Mutating a minibinder against a bacterial TIGR02453 family protein

The target was a bacterial TIGR02453 family protein, with the sequence: MFTKETFQFLTALKEKNYKEWFHANKKRYEAIKKEMAAITNDLIAGIASFDASVKDNTAKDCTFRINRDIRFSTDKSPYKTNLGAFIVEGGKKSGLAGYYLHVEPGNCFIGGGLHMPPSPTLKAVRSEIYNYTDEFLKIINDPNFKKYFGEIYGDKLKTAPKGFDKDFEYIDLLRYKSYTVALTTTSEELMKPDGFEKTLDIFEAMHPFIAYLNRGIKENQS

The starting binder, and first template, was: MFDFISAGEEFERSGDLLEGELILSLEYIVNELADGKDQELLSAFYKYKDFYDKYADNEEDEIVAIFHELQDEFSKAFKKALQ

All structures and binding outcomes here are predictions drawn from modelled interfaces, not measurements.

The first mutant had glycine in place of Ser25 and lysine in place of Asp61. In binder helix 2, Ser25 had hydrogen-bonded to the backbone of target Met116, and in helix 4, Asp61 to target His23. Predicted binding was greatly reduced, and the binder could not be placed reliably. Losing either bond, or loosening the helix with glycine, may have been responsible.

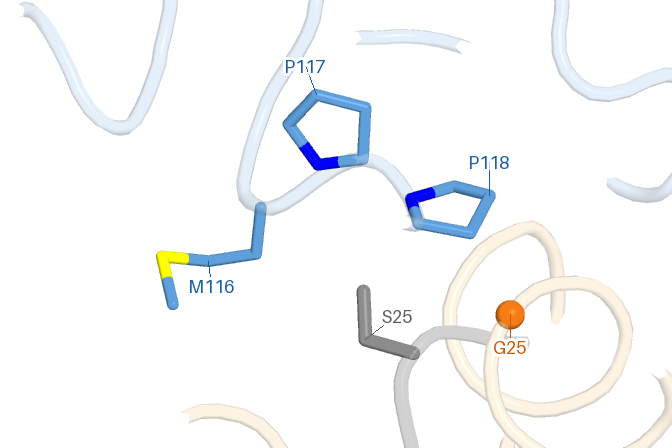
Glycine in place of Ser25 near target Met116, Pro117 and Pro118, with the old side chain gray, the new residue orange and target residues blue. Here and below, any dashes link polar atoms that lie close in one sampled model; the description keeps to bonds found in a majority of the models.

Mutant 2 had valine in place of Asp16 and glutamate in place of Gln71. The loop residue Asp16 had touched target Phe64, salt-bridged to Lys80 and hydrogen-bonded to the Gly84 backbone. Gln71, in helix 4, had hydrogen-bonded to target Asp69 and rested on Arg71. Predicted binding was essentially unchanged. Val16 touched only target Lys80, and Glu71 lay against target Arg71 and the like-charged Asp69, so the original polar bonds seemed dispensable.

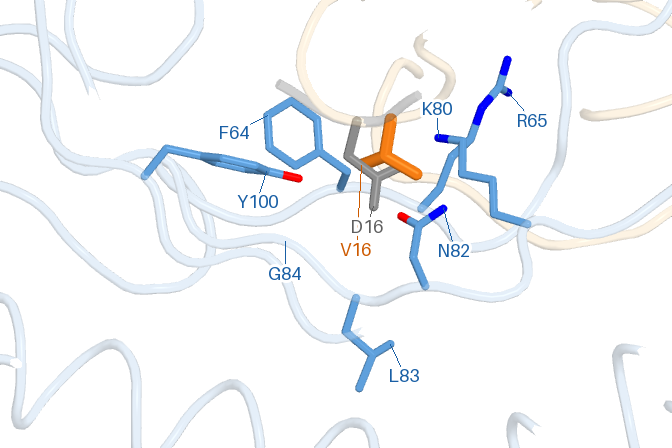
Valine in place of Asp16, with target Phe64, Lys80 and Gly84.

Mutant 3 carried asparagine in place of Ala7, a helix 1 residue that had grazed target Met116, and phenylalanine in place of Leu17, a loop residue lying against target Phe86 and Tyr100. The predicted effect was neutral. Asn7 made no lasting contact, while Phe17 kept both aromatic partners and reached target His115. The patch apparently accepted a larger hydrophobic group without rewarding it.

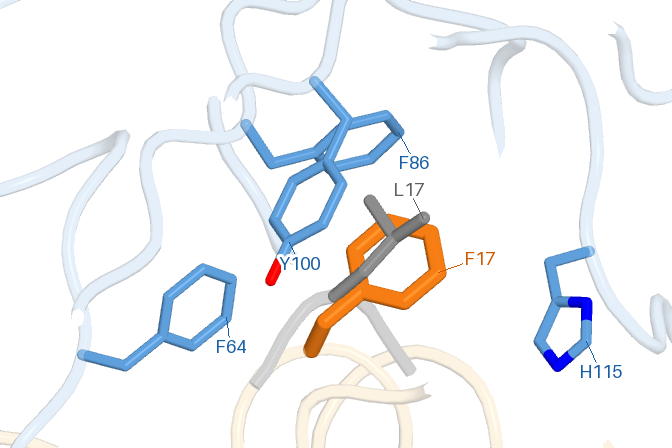
Phenylalanine in place of Leu17, with target Phe64, Phe86, Tyr100 and His115.

In mutant 4, valine stood in place of Ala7, beside target Met116, and arginine in place of Glu21. From helix 2, Glu21 had touched target Phe86 and hydrogen-bonded to the His115 backbone. Predicted binding stayed about level. Val7 still only brushed target Met116, Arg21 lay against target Phe64, and binder Asp16 took over from Glu12 in pairing with target Arg68. Position 21 did not appear to need an acid.

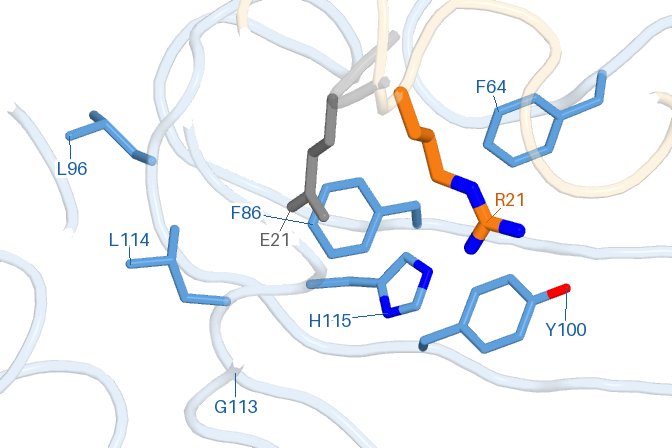
Arginine in place of Glu21, with target Phe64, Phe86 and His115.

Mutant 5 had isoleucine in place of Ser25, the partner of the target's Met116 backbone, and tryptophan in place of Glu59. From the loop before helix 4, Glu59 had salt-bridged to target Lys33, hydrogen-bonded to Tyr29 and the Ile66 backbone, and leaned on Tyr29 and Arg65. This mutant was predicted to bind far more weakly, and no dependable complex emerged. Neither bulky replacement could probably reproduce the original polar bonds.

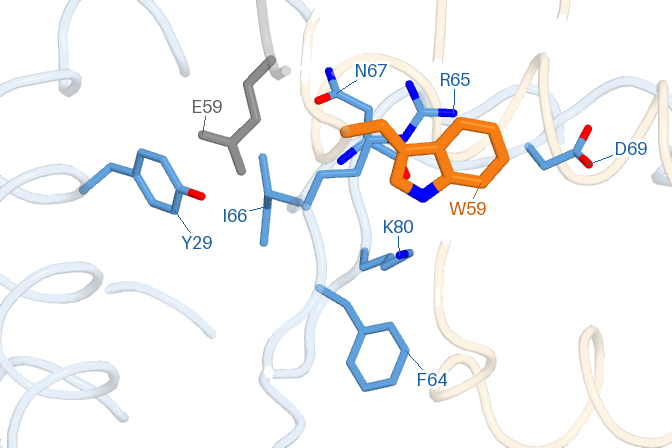
Tryptophan in place of Glu59, overlaid on the template's pose, with target Tyr29, Arg65 and Ile66.

Mutant 6 combined glutamate in place of Asp57 with arginine in place of Phe74. The loop residue Asp57 had touched target Lys60 and salt-bridged to Lys92, while Phe74, in helix 4, had rested against target Phe72. The predicted effect was strongly negative, leaving the binding mode uncertain. Trading an aromatic ring for a charge seemed the harsher change, but the longer acid could not be ruled out.

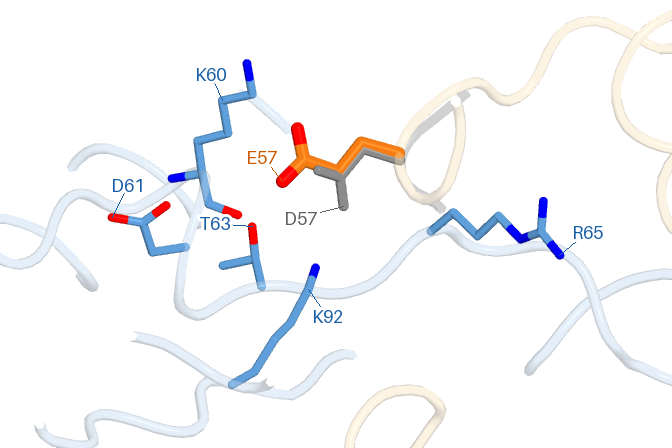
Glutamate in place of Asp57, with target Lys60, Arg65 and Lys92.

Mutant 7 had aspartate in place of Glu21 and glutamate in place of Tyr28, both in helix 2. Glu21 had contacted target Phe86 and His115, and Tyr28 had covered target Pro118, Ser119 and Pro120. Predicted binding was reduced. The binder shifted, Asp21 held no steady contact, Glu28 only skimmed target Pro120, and Ser25 lost its bond to the target. Aspartate may have been too short, and glutamate a poor substitute for a ring against prolines.

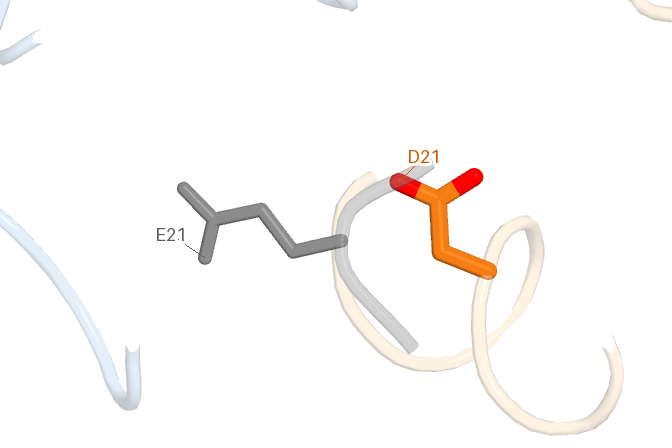
Aspartate in place of Glu21, with the old binder overlaid on the mutant's pose.

Mutant 8 had arginine in place of Gly15, a loop residue without a steady target contact, and methionine in place of Glu21, the neighbour of target Phe86 and His115. It was predicted to bind more tightly and became the template. Arg15 reached target Phe72, and Met21 settled against target Gly95 and Pro117, although a few contacts elsewhere lapsed. Both long side chains plausibly added nonpolar contact, but their contributions could not be separated.

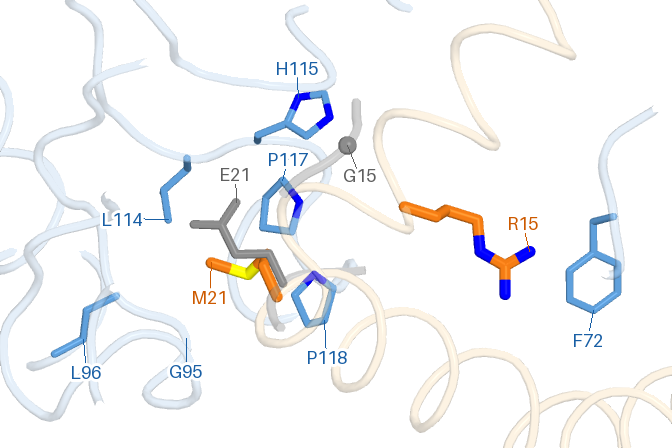
Arginine in place of Gly15 and methionine in place of Glu21, with target Phe72, Gly95 and Pro117.

Mutant 9 introduced tryptophan in place of Tyr28, which lay over target Ser119 and Pro120, and aspartate in place of Ala56, a loop residue just within reach of target Arg65 and Lys93. Predicted binding was improved, and both mutations passed into the template. Trp28 kept the same partners, while Asp56 formed salt bridges with target Lys92 and Lys93. Binder Asp57 moved its salt bridge from target Lys92 to Lys60, and Glu10 gained one with target Lys177. Better charge pairing was a likely reason, though the broader ring may also have helped.

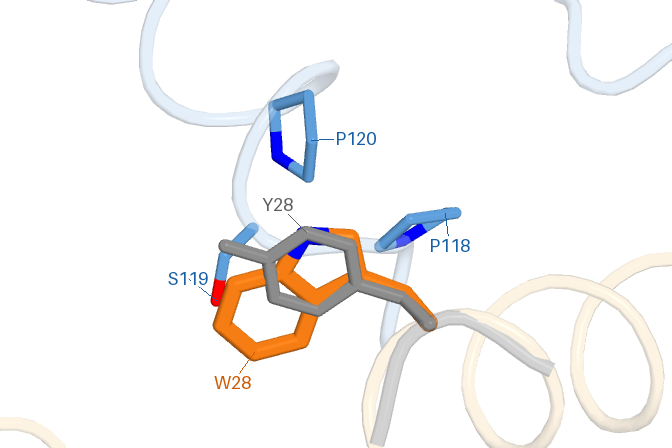
Tryptophan in place of Tyr28, with target Pro118, Ser119 and Pro120.

Mutant 10 had lysine in place of both Ile5, in helix 1, and Leu33, in helix 2, neither of which had consistently touched the target. Predicted binding was about the same. The lysines also stayed clear of the interface, which probably explained the tolerance, and the template was kept.

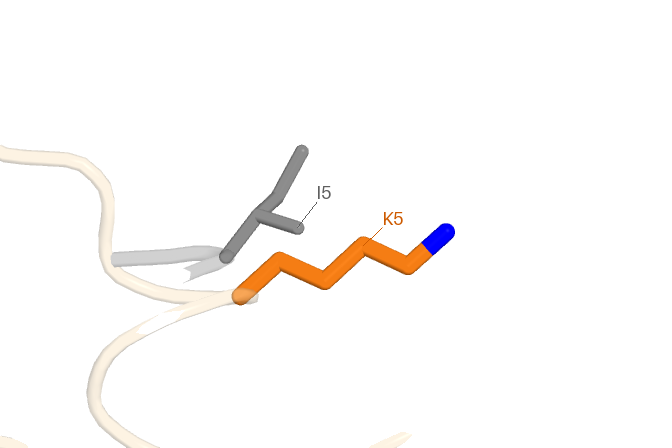
Lysine in place of Ile5 on the binder.

Mutant 11 carried isoleucine in place of Leu22, which had brushed target Met116 from helix 2, and threonine in place of Ser75, which had touched target Phe72 from helix 4. The predicted effect was negligible. Ile22 met target Met116 more fully and Thr75 stayed on target Phe72, but these conservative swaps seemed to add too little to matter.

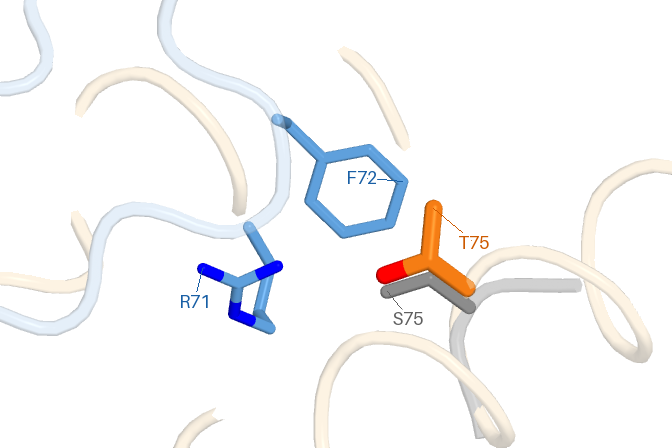
Threonine in place of Ser75, with target Arg71 and Phe72.

Mutant 12 had lysine in place of Arg15 and isoleucine in place of Glu19. In the current template, Arg15 had hydrogen-bonded to target Ser73 and sat near the like-charged Arg68, while Glu19, in helix 2, had salt-bridged to target Arg65 and Lys80. Predicted binding fell steeply, with no trustworthy placement of the binder. Removing an acid from between basic residues was a plausible cause, although lysine may also have failed to copy arginine's hydrogen bonding.

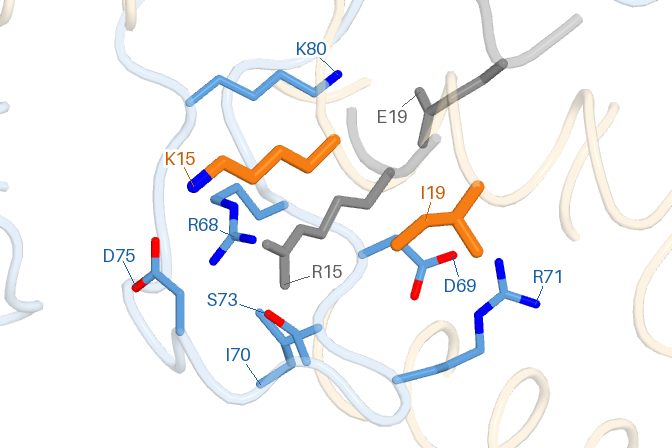
Lysine in place of Arg15 and isoleucine in place of Glu19, overlaid on the template's pose, with target Arg68, Ser73 and Lys80.

Mutant 13 had leucine in place of Glu59, which had engaged target Tyr29, Lys33, Arg65 and Ile66, and glutamate in place of Asp61, the partner of target His23. It was predicted to bind much more weakly, and its orientation was unresolved. Leucine could not supply the polar bonds of Glu59, and the longer acid at 61 may have been misaligned.

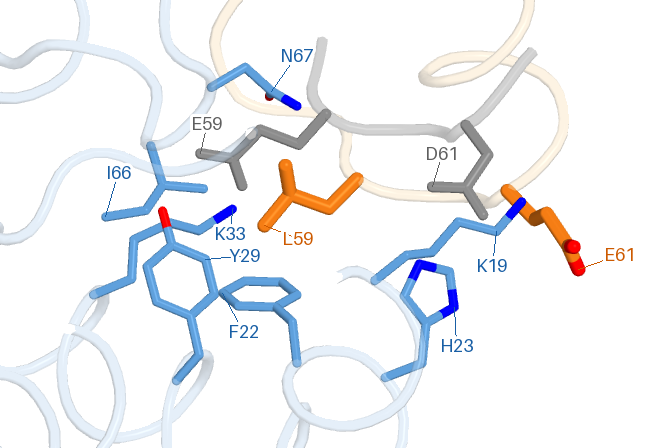
Leucine in place of Glu59 and glutamate in place of Asp61, with target His23, Tyr29, Lys33 and Ile66.

Mutant 14 put leucine in place of both Glu10 and Phe67. In helix 1, Glu10 had touched target Met116 and paired with Lys177, and in helix 4, Phe67 had lain against target Arg65. The predicted effect was negative. The binder moved, bringing Leu10 onto target Phe109 and Thr180, while Leu67 scarcely reached target Arg65. New contacts at the binder's N-terminus apparently did not make up for the lost salt bridge, ring contact and neighbouring interactions.

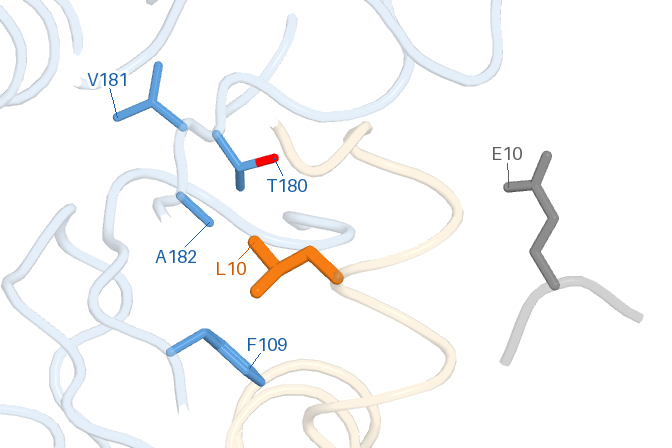
Leucine in place of Glu10, with the old binder overlaid on the mutant's pose, beside target Phe109 and Thr180.

Mutant 15 had alanine in place of Phe11, in helix 1, and leucine in place of Asp56. Phe11 had only grazed target Met116 in this template, whereas Asp56 had bridged target Lys92 and Lys93. Predicted binding was sharply reduced, and the binder sat differently. Ala11 made no steady contact, and Leu56 merely brushed target Arg65 and Lys93. Lost salt bridges may have contributed, but alanine had earlier been tolerated at 56, so leucine's bulk or the missing Phe11 ring probably mattered too.

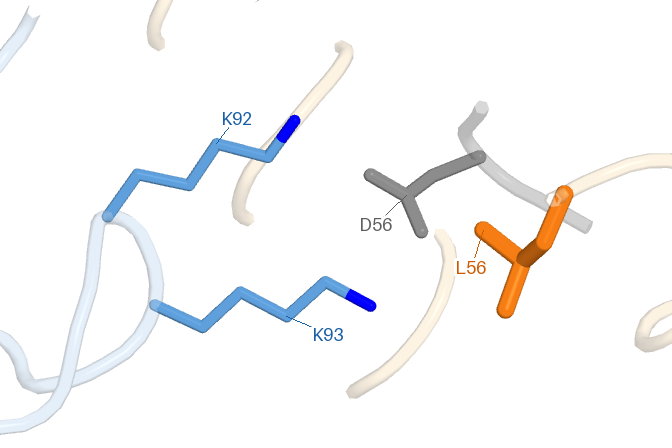
Leucine in place of Asp56, with target Lys92 and Lys93.

Mutant 16 had valine in place of Leu18 and asparagine in place of Glu59. The loop residue Leu18 had nestled among target Phe64, Phe86, Tyr100 and His115, and Glu59 had held its network around target Tyr29 and Lys33. The predicted effect was severely negative, and modelling gave no convincing complex. Valine may have underfilled the aromatic patch, while asparagine lacked glutamate's reach and charge.

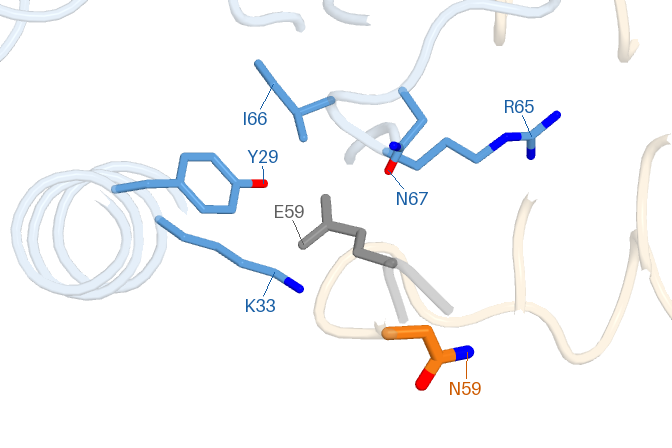
Asparagine in place of Glu59, with target Tyr29, Lys33, Arg65 and Ile66.

The best design overall was mutant 9, which carried Arg15, Met21, Trp28 and Asp56. Its modelled interface was confident, and it was predicted to bind far more tightly than the starting binder. Its sequence was: MFDFISAGEEFERSRDLLEGMLILSLEWIVNELADGKDQELLSAFYKYKDFYDKYDDNEEDEIVAIFHELQDEFSKAFKKALQ

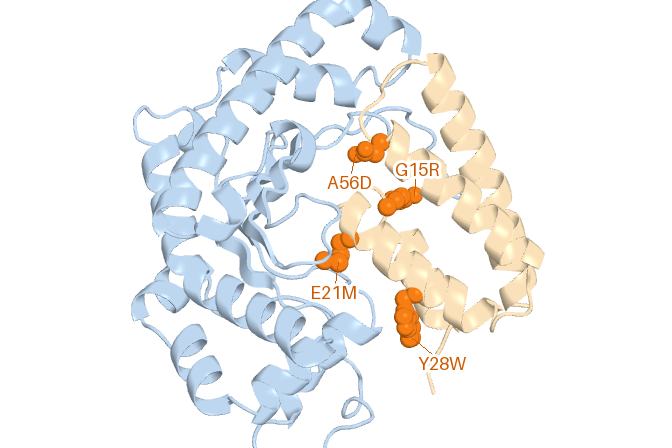
The final complex, with the target pale blue, the binder pale orange and side chains that differ from the start as orange spheres.

Since every mutant paired two mutations, the preferences at single positions remained inferences. The predictions favored binder acids facing the target's basic residues: Glu59 at Lys33, Asp56 and Asp57 at Lys92, Lys93 and Lys60, Glu19 at Arg65 and Lys80, and Glu10 at Lys177. They also favored keeping the binder's short hydrogen-bonding residues, Ser25 at the target's Met116 backbone and Asp61 at its His23.

Alongside these, the predictions favored binder Leu18 in the target's aromatic patch, Met21 against its Gly95 and Pro117, a large ring at 28 over its Pro120, Arg15 beside its Ser73, and the binder's phenylalanines at 11, 67 and 74. Binder positions 5, 7, 16, 17, 22, 33, 71 and 75 tolerated the substitutions tried. The changes to avoid were hydrophobic residues in place of the acids at 10, 19, 56 and 59, and disturbance of Ser25, Glu59 or Asp61, since every mutant that altered one of those three was predicted to bind far more weakly.